The binder covers a surface of the target, a phage tail assembly chaperone-like domain-containing protein, that runs from a short helix through a loop and along an exposed strand edge. A neighbouring strand and a second helix complete the site, which mixes nonpolar and charged side chains.

The target sequence is: MARPTQDDFAVFTTRPKISTRDNDESSPTFGQRVVRDFTDAEWDDAKASAQYEIDNWDEAQLGRIRGERDYLLQQSDWAINNDSPLSSADQASVTTWRQELRDLPTSEADVADIVIPACPVSGVVDR

The starting design, an 87-residue minibinder, is: QKNKKNYYVVEYEKKNGKFSAFKLSGKPIPLKEAIEKAKKIKKELEEDEDSEFVRQVIRKDEDGKPDVEGTANAGDEDEIEKLEEKL

The two are predicted to dock like this:
Amino acid sequence: MARPTQDDFAVFTTRPKISTRDNDESSPTFGQRVVRDFTDAEWDDAKASAQYEIDNWDEAQLGRIRGERDYLLQQSDWAINNDSPLSSADQASVTTWRQELRDLPTSEADVADIVIPACPVSGVVDR
Amino acid sequence: QKNKKNYYVVEYEKKNGKFSAFKLSGKPIPLKEAIEKAKKIKKELEEDEDSEFVRQVIRKDEDGKPDVEGTANAGDEDEIEKLEEKL
Repeated sequence: MARPTQDDFAVFTTRPKISTRDNDESSPTFGQRVVRDFTDAEWDDAKASAQYEIDNWDEAQLGRIRGERDYLLQQSDWAINNDSPLSSADQASVTTWRQELRDLPTSEADVADIVIPACPVSGVVDR
Repeated sequence: QKNKKNYYVVEYEKKNGKFSAFKLSGKPIPLKEAIEKAKKIKKELEEDEDSEFVRQVIRKDEDGKPDVEGTANAGDEDEIEKLEEKL
């Protein structure tokens, strides 16, 4: 998954327009849905939010990778259990794959380059 | 070219006083498809008179940057008509 840049957010180039209800009682459109430009404050907040996502993406992505790894290990426990219905060959393949999950280089690699390996045996996990 | 896949549609609802970061995501689509998508409002947003949302068509240029001339607010009929003239 690629690390985001400012080019992935239109807000750094273009002021958004918002659809909202007109709450100014003196307005001729009071009570109606209207479209207006973001205020300068709203636009600054939107840019800050996008920049925060860019700046914190690595930590967020690492959390997603660790969560997916833990989910896949949990969902595949049955496949290597003593009473698993899988063949010995399939159990060996799943065991190798589970070790690849444990060995993901989450502390040593650029998080954008980490790829979660697919399970080599069909039907073991739902993903 | 009007068949080039270089447009995105963003639609962001204000929730808990905040918008999400307006990230351009998914695969880019051709202009005609982007205009059609932008004209569709999620039923829940349209029916909730108190909802506040942004909906825009955004073009990325050859350098991958969002492009002011290729931008249209879906709720602004004049902007959508100007964009439709490029079809």

All structures and binding effects described here are computed, and none has been measured in a laboratory. Each step changes the best design so far, called the reference, and is compared with it.

If the binder takes on A21→P and D50→N, its engagement with the target is predicted to be enhanced. In one binder loop, A21 only grazes the target, whereas P21 rests against target E53, and the adjacent binder F22 gains contact with target V11 and A46. In another loop, N50 gives up the salt bridge from D50 to target R21. Proline may hold its loop in a shape that presents F22 well, though neither change is tested alone. Both carry forward into the new reference.

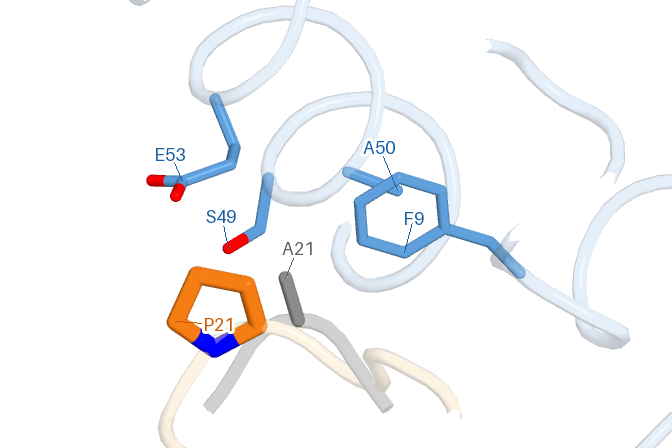
A21→P beside target F9, S49, A50 and E53, with the old side chain gray, the new one orange and target residues blue. These views use one predicted model apiece and draw its polar contacts as dashes; the discussion ignores those that don't recur across predictions.

All told, the variant with L24→F, D48→L, F53→Y and N73→Q is predicted to bind far more weakly than the reference. The changed residues keep their contacts, and some add more: F24 reaches target F9 and A10, while Y53 and Q73 gain hydrogen bonds to target S19 and the R15 backbone, respectively. Elsewhere, binder E52 loses its hydrogen bond to target T20, and binder P66 leaves target A10. These mixed shifts do not explain so large a drop.

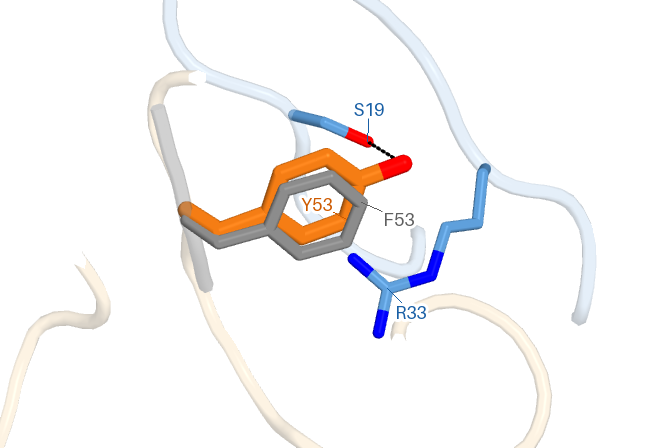
F53→Y with target S19 and R33.

The pair L24→M and E46→R appears to have no effect on modelled binding. Methionine keeps the loop's packing and backbone hydrogen bond with target D8 and adds contact with target F9. In the binder's first helix, R46 loses only a glancing contact with target R33. The reference stays.

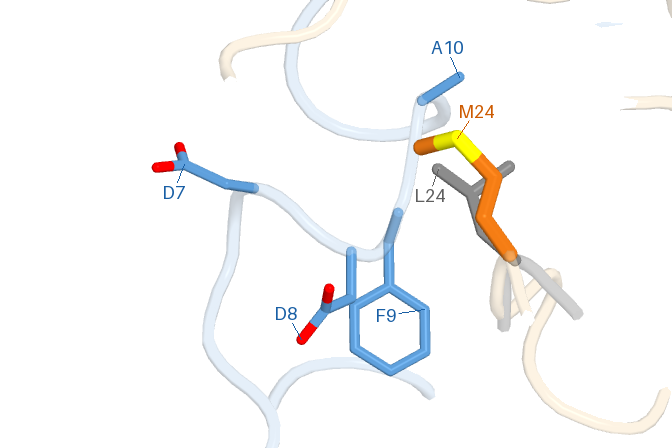
L24→M with target D7, D8, F9 and A10.

If L24→R, L45→Y, E46→P and S51→F are made, binding is expected to be far poorer. The variant cannot be placed reliably on the target, so its contacts are unknown. In the reference, L24 lies against target D8 and S51 hydrogen-bonds to target R33, which L45 and E46 only brush. Losing the serine hydroxyl, adding charge at 24 and putting proline in a helix are all plausible costs.

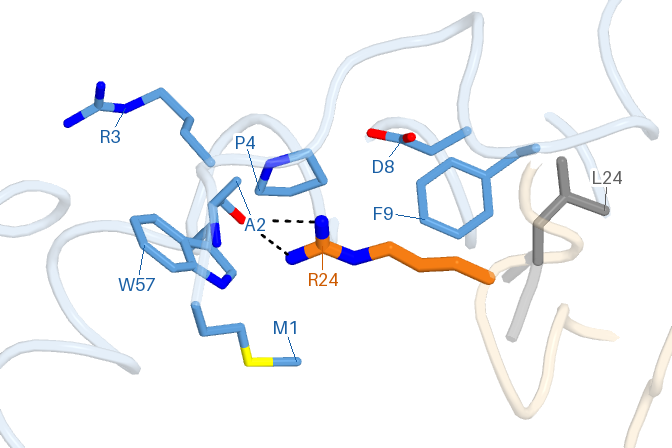
L24→R with nearby target residues, including P4, D8, F9 and W57.

Between the reference and the variant with P21→L, D48→E, F53→A and K65→E, the better predicted binder is the reference, by far. No dependable bound arrangement emerges. The step removes the proline that meets target E53 and the ring that covers target S19 and R33, and lengthens a residue whose backbone bonds to R33. It also turns the lysine paired with target D7 into an acid, which may repel it.

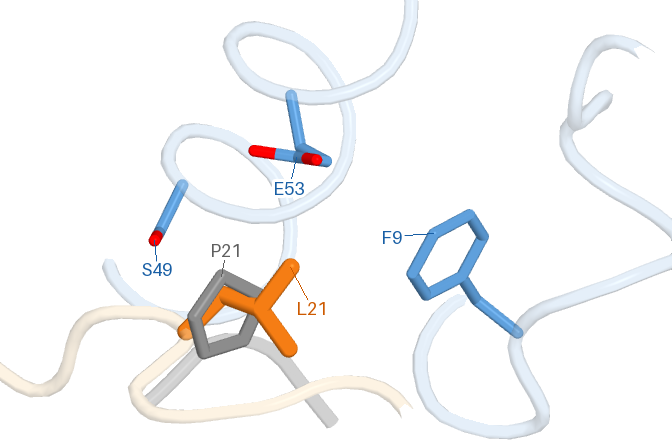
P21→L with target F9, S49 and E53.

If the binder takes on L24→K and D48→Y, its predicted engagement is severely impaired, and its position on the target becomes uncertain. Both original residues hydrogen-bond through their backbones, L24 to target D8 and D48 to target R33, so in principle those bonds could survive. Lysine may suit the packing at 24 poorly, but the tyrosine could equally be responsible.

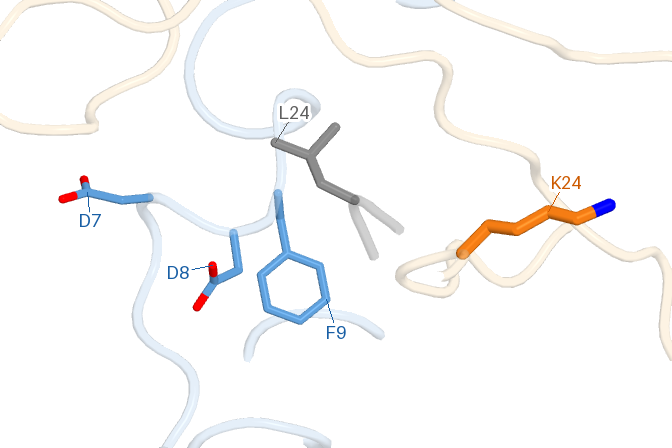
L24→K near target D7, D8 and F9, with the variant laid onto the reference pose.

Overall, the variant with F19→V, F22→H, E49→Y and D76→Q is computed to bind far more weakly, with no trustworthy placement. In the reference, the two phenylalanines cover nonpolar target V11, I18, F38 and A46, while E49 and D76 form salt bridges with target R21 and K17, respectively. Reducing that hydrophobic cover while removing both charges probably weakens several parts of the interface together.

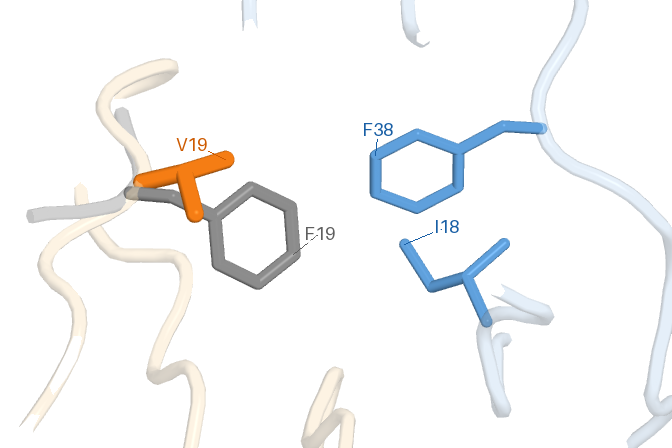
F19→V near target I18 and F38, with the variant laid onto the reference pose.

Together, F53→Y and E79→Q appear to impair predicted binding. Y53 keeps the backbone pairing with target S19 but no longer lies against target R33. Q79, in the binder's second helix, loses the salt bridge to target K17 and scarcely reaches it. Either loss could outweigh the gains elsewhere, which include a salt bridge from binder K23 to target E53.

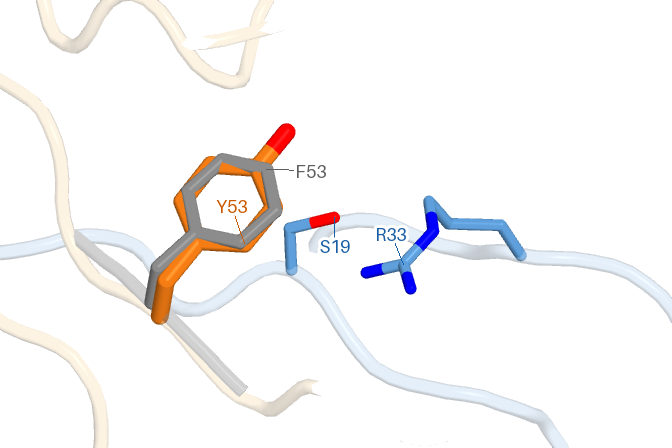
F53→Y beside target S19 and R33.

If L45→K, R55→M, Q56→F and G75→F are made, binding is expected to be better. Q56 and G75 hardly meet the target, but F56, on the binder's second strand, settles against target A10, T14 and P16, and F75 extends from a loop onto target S19 and V35. K45 only skims target R33, as leucine does, and position 55 has no lasting contact in either form.

The two rings are the likeliest source of the gain, since they cover largely nonpolar surface, although no variant isolates them. A few contacts lapse, including one hydrogen bond from binder S51 to target R33 and the packing of binder F53 against target S19. All four changes carry forward into the new reference.

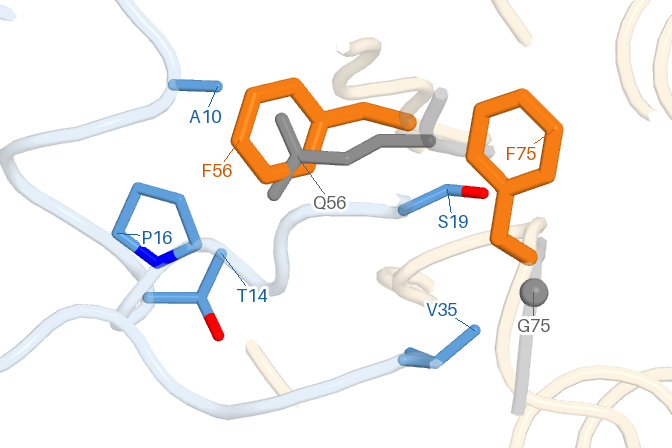
Q56→F and G75→F with target A10, T14, P16, S19 and V35.

Of the reference and the variant with E49→P and V54→T, the reference is predicted to bind much better. P49 retains the backbone hydrogen bond to target R21. T54 gains a hydrogen bond to the backbone of target K17 but loses valine's packing against target I18 and F38. Threonine is about the size of valine, which suggests that a hydroxyl is a poor substitute for a methyl here, though the proline may also contribute.

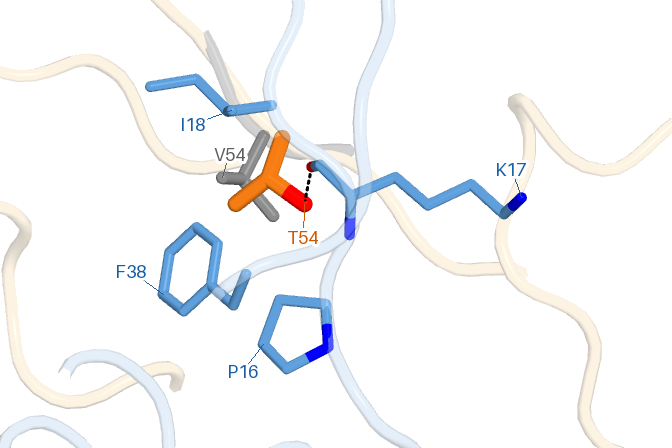
V54→T with target P16, K17, I18 and F38.

If the binder takes on E47→K and V54→T, its engagement is expected to be greatly impaired. Position 47 has no persistent target contact before or after. T54 again trades packing against target I18 and F38 for a bond to the K17 backbone, and binder E79 loses its salt bridge to that lysine. The same result with a different companion change strengthens the inference that position 54 needs a nonpolar side chain.

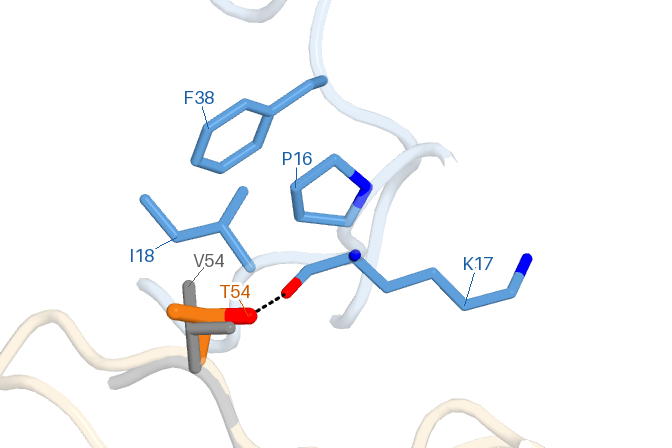
V54→T amid target P16, K17, I18 and F38.

All told, the variant with E52→Q, K60→P, P66→T and N73→S is modelled to bind more weakly. Q52 keeps the hydrogen bond to target T20 but loses packing there and on target I18. P60 gives up the salt bridge to target D8 and may distort its strand, while T66 shifts from target D7 to A10. The shorter S73 still touches target K17 but drops the bonds to the backbone of target R15 and K17. The cost may be spread among these losses.

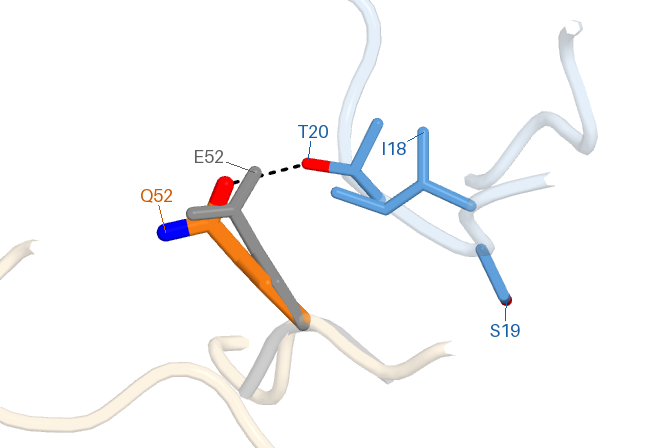
E52→Q with target I18, S19 and T20.

The set P21→R, S51→I, E52→Y and F53→N appears to impair predicted binding sharply, leaving no credible model of the complex. In the reference, binder residues 51 to 53 engage target I18, S19, T20 and R33, and P21 meets target E53. Replacing three consecutive residues may upset the strand pairing, but the cause cannot be assigned.

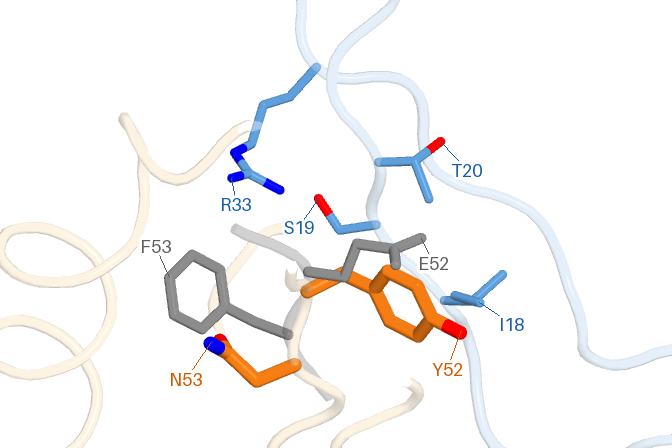
E52→Y and F53→N with target I18, S19, T20 and R33.

If E11→Q and K27→E are made, binding is expected to be comparable. Neither position, in the binder's first strand and a loop respectively, holds a target contact before or after, which probably explains the tolerance for altered charge. The changes are not kept.

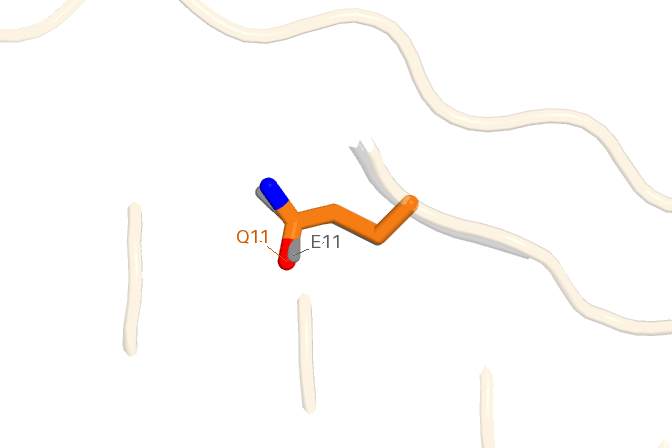
E11→Q, with no target residue close enough to be drawn.

Between the reference and the variant with F22→M and F53→V, neither is predicted to be the better binder. M22 still covers target V11 and F38, though not A46. V53 loses contact with target R33 but keeps the backbone bond to target S19, and binder E49 regains a salt bridge with target R21. Neither ring seems essential in this setting, perhaps because both replacements are hydrophobic and valine suits a strand. The reference stays.

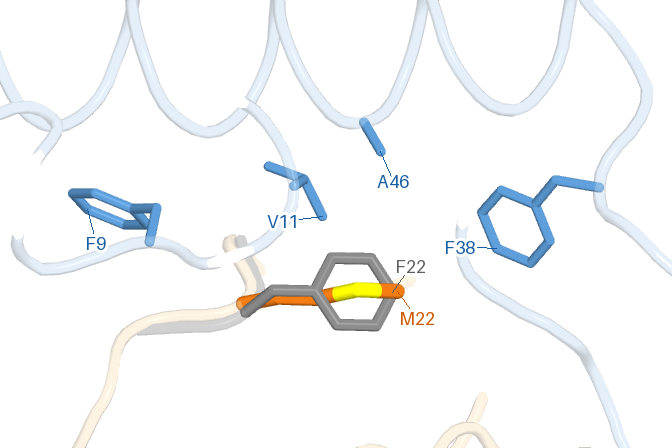
F22→M with target F9, V11, F38 and A46.

If the binder takes on N50→S, V54→E, K60→M and D76→N, its computed engagement is heavily impaired, and where it would sit is unclear. N50 has little contact to lose, but K60 and D76 supply salt bridges to target D8 and K17. Glutamate at 54 would also bring a charge against target I18 and F38, a likely mismatch in line with both threonine variants.

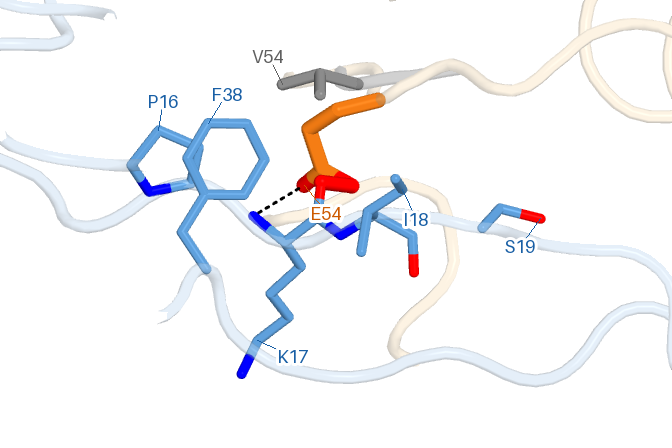
V54→E with target P16, K17, I18, S19 and F38.

Taken as a whole, the variant with F19→I, F22→M, E52→S and N73→D is predicted to bind far more weakly. I19 and S52 both lose target I18, and D73 loses target P16 and the bond to the R15 backbone. M22 now leaves target V11, F38 and A46 and merely grazes F9. Since methionine is tolerated alongside F53→V, its fit may depend on surrounding binder residues such as F19.

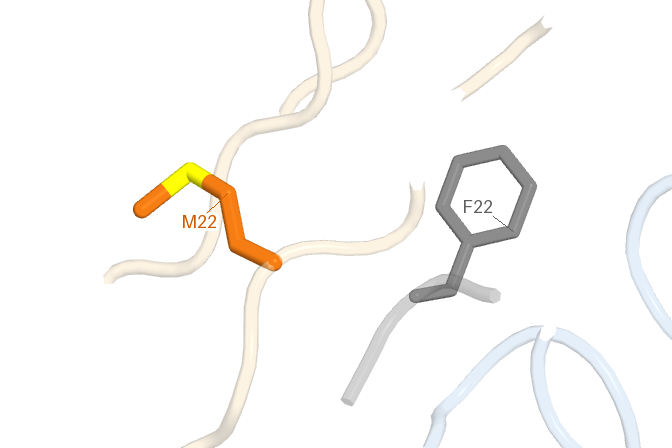
F22→M, with the old binder laid onto the new pose and no target residue close enough to be drawn.

The best design overall combines A21→P, L45→K, D50→N, R55→M, Q56→F and G75→F. It is predicted to bind far better than the start, and its interface is modelled with confidence.

Its sequence is: QKNKKNYYVVEYEKKNGKFSPFKLSGKPIPLKEAIEKAKKIKKEKEEDENSEFVMFVIRKDEDGKPDVEGTANAFDEDEIEKLEEKL

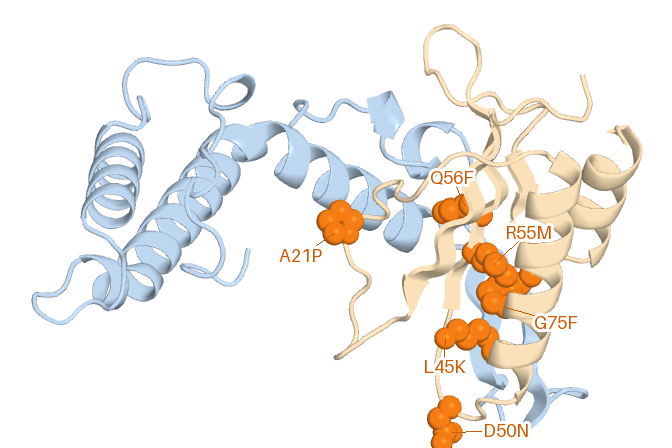
The final complex, with the target pale blue, the binder pale orange and side chains that differ from the start as orange spheres.

The predictions favor a binder that pairs its backbone with the target's strand edge and covers the nonpolar surface beside it. Binder F19 and V54 cover target I18 and F38, F56 covers target A10, T14 and P16, and F75 reaches target V35. Binder position 53 makes the backbone bond to target S19, and position 22, following P21, meets target V11 and F38. Both suit hydrophobic side chains, which need not be aromatic.

Around this core, the favored design answers target D7 and D8 with K65 and K60, and target K17 with D76 and E79. Binder E52 hydrogen-bonds to target T20, binder N73 to the target backbone, and leucine or methionine fits at binder position 24. The clearest thing to avoid is a polar side chain at 54. With less certainty, because the changes come in groups, the predictions also disfavor smaller side chains at 19, positive charge at 24, tyrosine at 53, and removal of the charges facing target D7, D8 and K17.